# Changes to a nanobody designed against ribonuclease H

The target was ribonuclease H from Acidithiobacillus ferrooxidans.

Target sequence: MPEKIIELFTDGGCRGNPGIGAWGVWLRLAGQERVLWGFVPETTNNRMELTAALRGLEALKRPSAVRVISDSRYLRDGMTQWLAGWQRRGWRTAGGDAVKNRDIWELLAAVAARHQVQWEWVRGHSGHIENERVDALLNRVMDQYAAGGQAREGEGWL

Starting nanobody, numbered sequentially along its chain: QVQLQESGGGLVQPGGSLRLSCAASGFTFSGNSMYWVRQAPEKGLEWVSTISSDGSNTYYADSVKGRFTVSRDNAKNTLYLQMNSLKPEDAAQYYCAKLNTSVSESNGLYRGQGTQVTVSS

Here is the predicted structure of the unmutated complex.
């Protein structure tokens, strides 16, 4: 059998910036799927985008070939262009500023290193069916959990 | 103040077991996913395990799967790592850790001082 590539469709979103937010990941391989999501009462879009990727990669059972498909240029550019420089400079940018969201980047780098990851970008809200489905999940998560004001995580489509 | 305090490390023979604990204070423990990470001398940080805020989801690095079990007691604000069948490559400083859930822009990963695990024949 040819080796199969795991697809992770990740998305993160926030109402306000900062504000309530959600992250979601749809893991897909050979007709099998898993959906993970979380609600966070105060966060940012970028933190939710990174968290979706982190949680998806954590959930993989073994070192895998993986496509992470996201509408976040921040995620793609960080993982494909900036990370090595950040690590070399002690988590400062070339201009000397402290790298934002360093806590998530540190874990994401460590978790991603166990896999062969292709970081792919798609334009959001542009007809990419899988991205739009995860986006709809984020809205349902935020709608369902906003009034409670507490962080929550779950599985499956809502 | 967020505080995380690891304990339970020590010297053990290959094949032995240890149980690490992490006492947490200064934040709502039950609202946070928690992590175990480790670092051997002159090596980068290695992710070991994640447990969701309510304990319903656990995830493991391939190198420890089947040998390590993460758990939490939210009533006691305590995170645990049961380590069985220890190997020399498991020797490291072990940290419990959390992500910043605030909108703080520049903080690194919150972690404690760590506890040393040494595996020797």
């Amino acid at each position: 059998m040819p080796e199969k590539i795991i697809e992770l469709f990740t998305d993160g979103g926030c109402r306000g910036n900062p504000g309530i937010g959600a992250w979601g990941v749809w893991l897909r391989l050979a007709g099998q799927e898993r959906v993970l999501w979380g609600f966070v009462p105060e966060t940012t879009n970028n933190r939710m985008e990174l968290t979706a990727a982190l949680r998806g990669l954590e959930a993989l059972k073994r070192p895998s070939a993986v496509r992470v498909i996201s509408d976040s240029r921040y995620l793609r550019d960080g993982m494909t262009q900036w990370l090595a420089g950040w690590q070399r400079r002690g988590w400062r940018t070339a201009g000397g500023d402290a790298v934002k969201n360093r806590d998530i980047w540190e874990l994401l780098a460590a978790v991603a290193a166990r896999h062969q990851v292709q970081w792919e970008w798609v334009r959001g809200h542009s007809g990419h069916i899988e991205n739009e489905r995860v986006d709809a999940l984020l809205n349902r998560v935020m709608d369902q959990y906003a009034a409670g004001g507490q962080a929550r995580e779950g599985e499956g489509w809502l | 103040q967020v505080q995380l305090q690891e304990s339970g490390g020590g010297l053990v023979q290959p094949g032995g077991s240890l149980r690490l604990s992490c006492a947490a204070s200064g934040f709502t423990f039950s609202g946070n996913s928690m992590y175990w990470v480790r670092q051997a001398p002159e090596k980068g940080l290695e992710w070991v395990s994640t447990i969701s805020s309510d304990g319903s989801n656990t995830y493991y690095a391939d190198s420890v799967k089947g040998r390590f079990t993460v758990s939490r007691d939210n009533a006691k604000n305590t995170l645990y790592l049961q380590m069985n069948s220890l190997k020399p490559e498991d020797a490291a400083q072990y940290y419990c850790a959390k992500l910043n859930t605030s909108v703080s822009e520049s903080n690194g990963l919150y972690r404690g001082q760590g506890t040393q695990v040494t595996v020797s024949s």

All structures and binding outcomes here were computed predictions, and none came from an experiment.

Variant 1. In the binder, Ser33 went to Arg in CDR1 and Ser104 to Gly in CDR3. Ser33 had hydrogen-bonded to target Arg55 and Glu153, while Ser104 had grazed target Arg47. The prediction came out level, so the parent sequence stayed. Arg33 formed salt bridges with target Glu58 and Glu153, a gain perhaps offset by the nearby positive charge of Arg55 or by the glycine's flexibility.

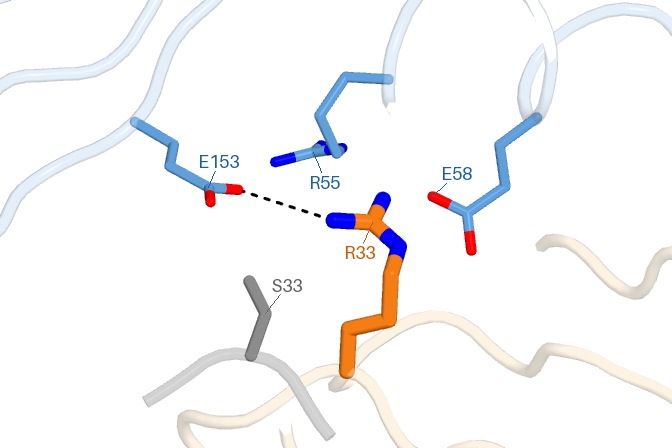
Ser33 (gray) to Arg (orange), with target Arg55, Glu58 and Glu153 in blue. Throughout, dashed lines are the polar contacts of just the one model drawn; the text goes by what most predictions agree on, which may be fewer bonds.

Variant 2. CDR3 took Val103 to His and Ser106 to Trp. The valine had rested against target Pro18, Glu42, Thr43 and Thr44, and the serine had brushed target Val99 and Arg102. This variant came out behind in the prediction. His103 lay against target Arg47 instead, Trp106 found no lasting partner, and binder Ser33 lost both hydrogen bonds. Giving up the valine's snug fit probably contributed.

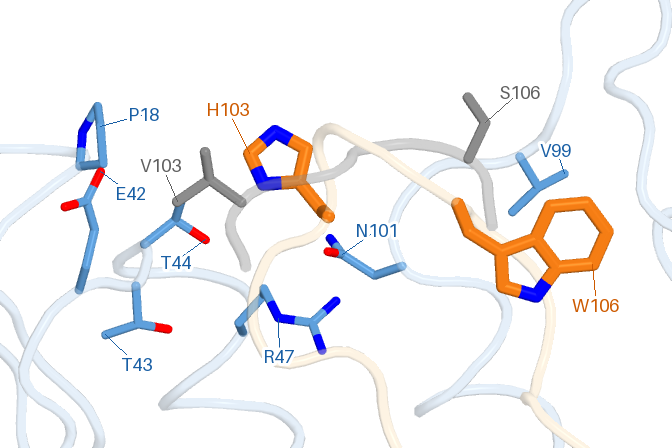
Val103 to His and Ser106 to Trp, with target Pro18, Glu42, Thr43, Thr44, Arg47 and Val99.

Variant 3. The changes were Tyr35 to Asp in CDR1 and Glu105 to Gln in CDR3. Tyr35 had touched target Leu54, Glu58 and Leu107, hydrogen-bonding to Glu58; Glu105 had been unengaged. The prediction put the pair behind. Asp35 formed a salt bridge with target Arg55 and still reached Leu107, but sat near the negative Glu58. Repulsion and the missing ring likely outweighed the bridge.

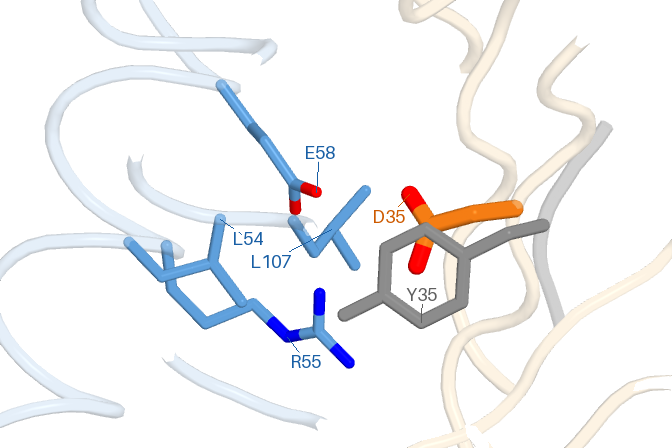
Tyr35 to Asp, with target Leu54, Arg55, Glu58 and Leu107.

Variant 4. Ser53 to Pro in CDR2 joined Thr101 to Leu and Asn107 to Gly in CDR3. The old contacts had been faint: Ser53 with target Glu153, Thr101 with target Glu42 and Arg47, and Asn107 with target Arg102 and Asp103. The variant fell behind the parent sequence. Leu101 reached target Val40 and Thr51, but the binder shifted, and its Ser33 traded two hydrogen bonds for one to target Glu58. That rearrangement may have cost more than the leucine supplied.

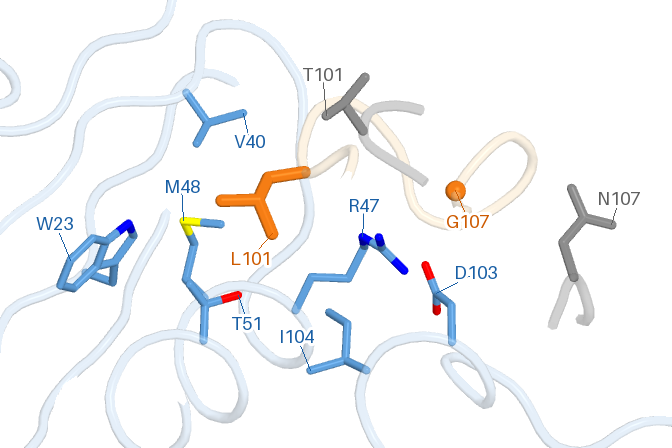
Thr101 to Leu and Asn107 to Gly, with target Val40, Arg47, Thr51 and Asp103.

Variant 5. In CDR3, Asn107 went to Gln and Leu109 to Tyr. Asn107 had skimmed the target, while Leu109 had leaned on target Asp103 and Leu107, its backbone bonded to Glu106. The computed result was a tie. Tyr109 held no stable contact and binder Val103 lost some packing, but new hydrogen bonds from binder Asn100 and Ser102 possibly compensated.

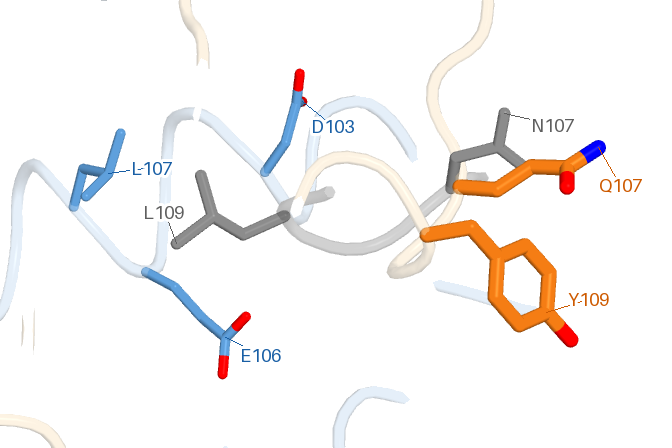
Asn107 to Gln and Leu109 to Tyr, with target Asp103, Glu106 and Leu107.

Variant 6. Binder Ser33 to Arg was paired with Thr101 to Leu, replacing the serine bonded to target Arg55 and Glu153 and the threonine grazing target Glu42 and Arg47. The pair came out ahead in the prediction and became the parent sequence. Arg33 bridged target Glu58 and Glu153. Leu101 nestled among target Val40, Met48 and Thr51, its backbone bonded to Thr43 and Arg47. Hydrophobic burial and charge pairing plausibly worked together, since neither change had come out ahead with its earlier companions.

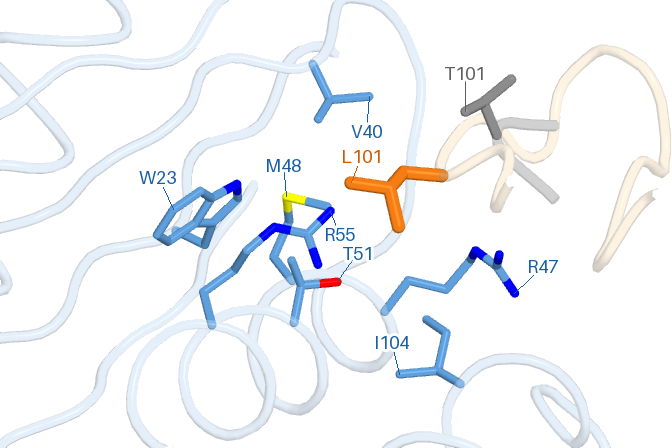
Thr101 to Leu, with target Val40, Arg47, Met48 and Thr51.

Variant 7. Asp54 to Ser in CDR2 and Glu105 to His in CDR3 replaced two residues without regular target partners. Variant and parent sequence finished even. Ser54 stayed free and His105 only brushed target Arg47 and Asp103, apparently too little to matter.

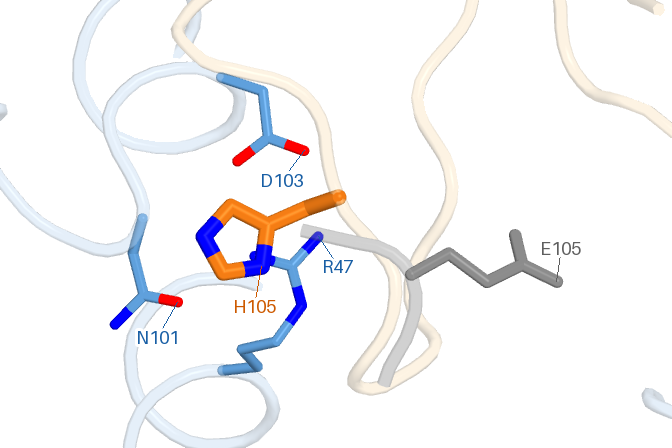
Glu105 to His, with target Arg47, Asn101 and Asp103 and the old binder overlaid on the new pose.

Variant 8. Tyr59 went to Val in CDR2 and Ser104 to Tyr in CDR3. Tyr59 had covered target Glu58 and Ala59, whereas Ser104 had no settled contact. Neither sequence came out ahead. Val59 met target Glu58 and Arg114, and Tyr104 lay against target Pro18 and Glu42, hydrogen-bonding to the latter. Lost framework contacts with target Lys61 and Pro63 may have cancelled these gains.

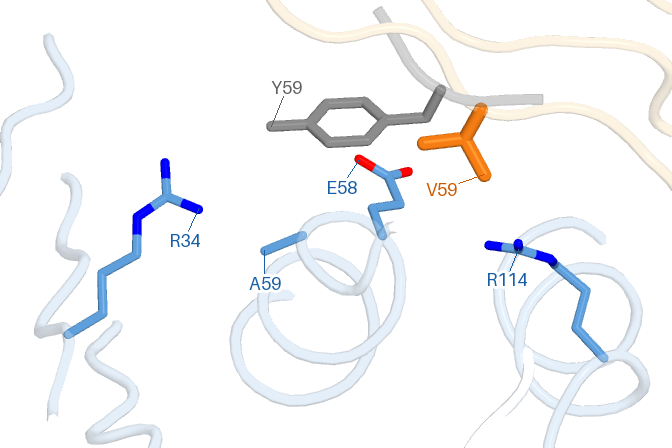
Tyr59 to Val, with target Arg34, Glu58, Ala59 and Arg114.

Variant 9. CDR3 received Asn107 to Pro and Leu109 to Trp. The asparagine had grazed target Asp103, and the leucine had rested on target Asp103 and Leu107. In the prediction, this variant ended up behind. Trp109 reached only the leucine's partners, while binder Leu99 lost target Ile104 and binder Asp62 lost target Pro63. A stiffer, bulkier loop perhaps seated less well.

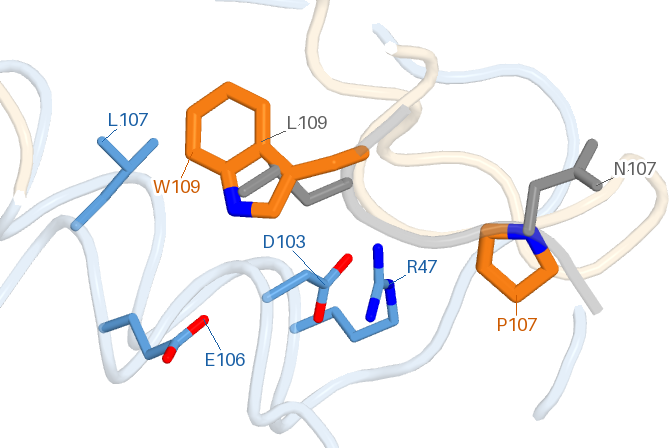
Leu109 to Trp and Asn107 to Pro, with target Arg47, Asp103, Glu106 and Leu107.

Variant 10. Asn32 to Asp in CDR1 accompanied Ser104 to Gly in CDR3; neither old residue had consistently touched the target. The outcome was essentially unchanged. Their replacements were equally detached, and new CDR3 backbone bonds to target Arg47 brought no evident advantage.

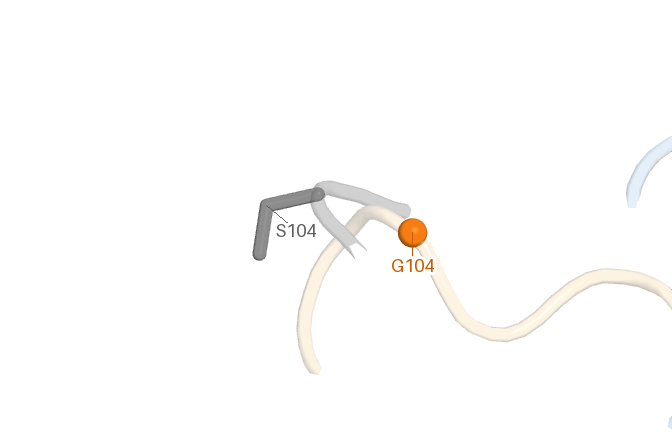
Ser104 to Gly, with the old binder overlaid on the new pose and no target residue near enough to draw.

Variant 11. Binder Tyr35 went to Lys, Ser102 to Met and Val103 to Lys. Tyr35 had bonded to target Arg55 and Glu58 and touched Leu107. The other two had bonded to the backbone of target Glu42, with the valine also against Pro18, Thr43 and Thr44. The variant came out far behind. It could not be placed reliably on the target, so no contacts explained the result, though charging two packing positions was a plausible cause.

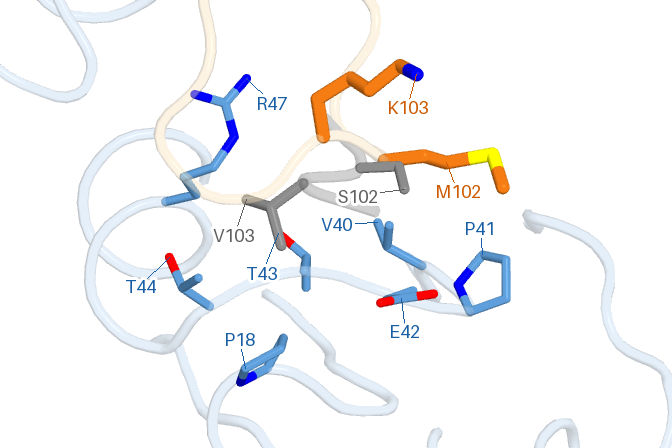
Val103 to Lys and Ser102 to Met, with target Pro18, Glu42, Thr43 and Thr44.

Variant 12. The binder changes were Arg33 to Trp and Val103 to Asn. The arginine had bridged target Glu58 and Glu153, and the valine had occupied the patch around target Pro18. The prediction left this pair far behind. Trp33 lay against target Arg55 and Glu58 without salt bridges, and Asn103 offered only a backbone bond to target Arg47. Two anchors had probably been weakened at once.

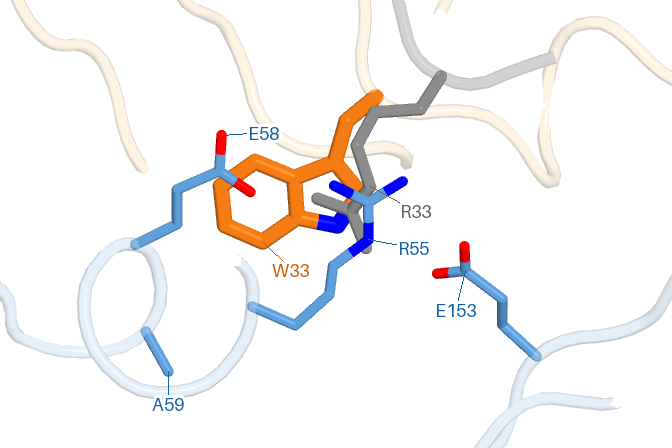
Arg33 to Trp, with target Arg55, Glu58, Ala59 and Glu153.

Variant 13. Gly31 to Asp in CDR1 came with Glu105 to His and Asn107 to Gly in CDR3. Only the asparagine had made even a light contact, with target Asp103. These changes came out ahead and were carried forward. Asp31 hydrogen-bonded to target Gln150, and Gly107 made a backbone-to-backbone bond with target Asp103, perhaps because glycine allowed a closer approach. His105 had no stable partner. Either new bond could have helped.

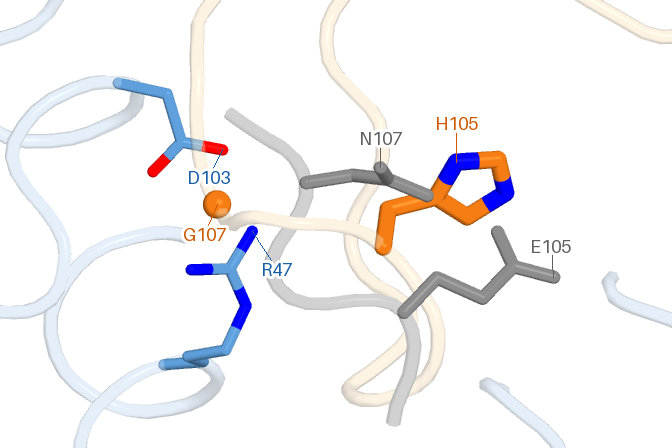
Asn107 to Gly and Glu105 to His, with target Arg47 and Asp103 and the old binder overlaid on the new pose.

Variant 14. Asn57 went to Asp in CDR2, and Gly107 back to Asn in CDR3. Asn57 had skimmed target Arg34 and Glu155; Gly107 had bonded to target Asp103. The prediction was about even, leaving the parent sequence in place. That backbone bond and binder Arg33's bridge to target Glu58 disappeared, while binder Thr50 and Thr58 gained hydrogen bonds. Gly107 alone therefore seemed unlikely to explain the previous gain.

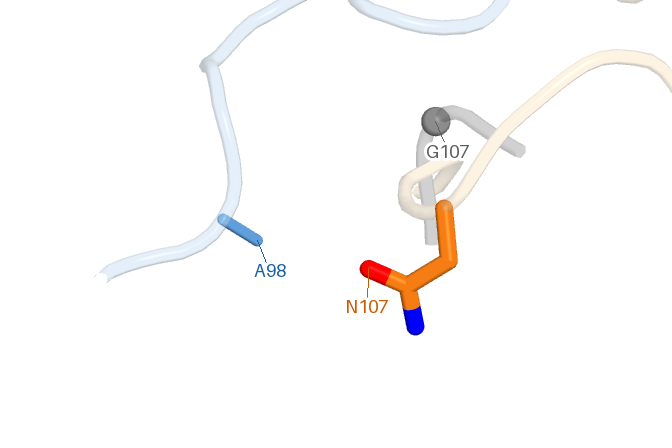
Gly107 to Asn, with target Ala98 and the old binder overlaid on the new pose.

Variant 15. Asn32 to Asp in CDR1 and Ser53 to Pro in CDR2 altered two positions lacking persistent target contacts. This variant came out ahead in the prediction and was kept. Asp32 remained free and Pro53 merely grazed target Glu153, so the contacts did not explain the gain. An effect on loop shape was one possibility.

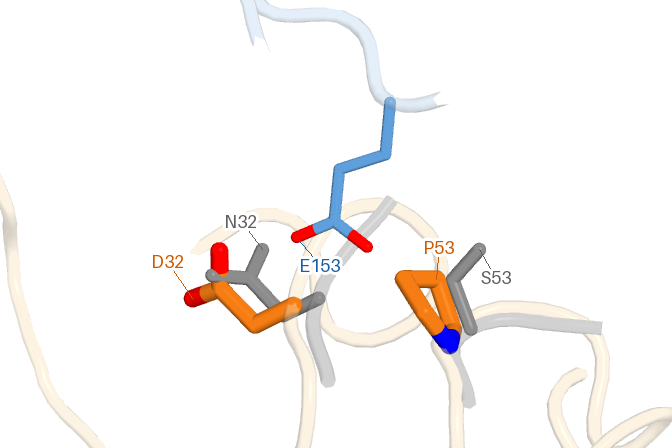
Ser53 to Pro and Asn32 to Asp, with target Glu153.

Variant 15 was the best overall, far ahead of the starting nanobody in the prediction and with a confidently modelled interface. It carried Gly31 to Asp, Asn32 to Asp, Ser33 to Arg, Ser53 to Pro, Thr101 to Leu, Glu105 to His and Asn107 to Gly.

Final sequence: QVQLQESGGGLVQPGGSLRLSCAASGFTFSDDRMYWVRQAPEKGLEWVSTISPDGSNTYYADSVKGRFTVSRDNAKNTLYLQMNSLKPEDAAQYYCAKLNLSVSHSGGLYRGQGTQVTVSS

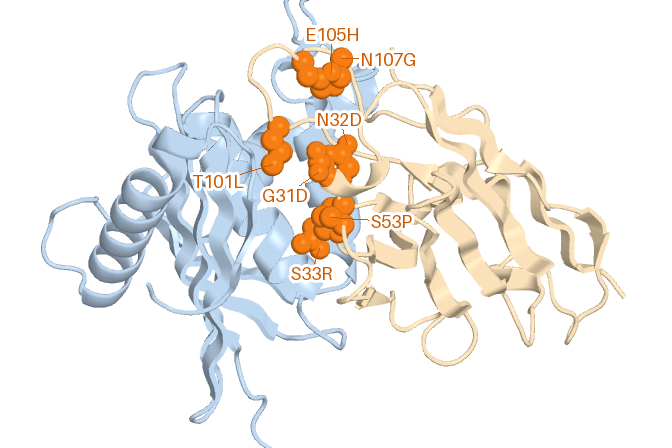
The final complex, with the target pale blue, the binder pale orange and the changed side chains as orange spheres.

Against this target, the predictions favored aliphatic side chains in the binder's CDR3: Leu101 against target Val40, Met48, Thr51 and Ile104; Val103 against target Pro18 and Glu42 through Thr44; and Leu99 and Leu109 against target Leu107. Backbone hydrogen bonds supported that packing. In CDR1 they favored Arg33, long and positive enough to bridge target Glu58 and Glu153, and Tyr35, which combined an aromatic ring with hydrogen bonds to target Arg55 and Glu58. Binder Trp47 and Tyr59 added aromatic packing on the target's helical surface.

The predictions disfavored variants with a charge at binder position 35, a polar or charged replacement for Val103, tryptophan at 33, or Pro107 together with Trp109, whereas positions 104 and 105 accepted varied side chains. Because every variant combined changes, these preferences for single positions remained inferences.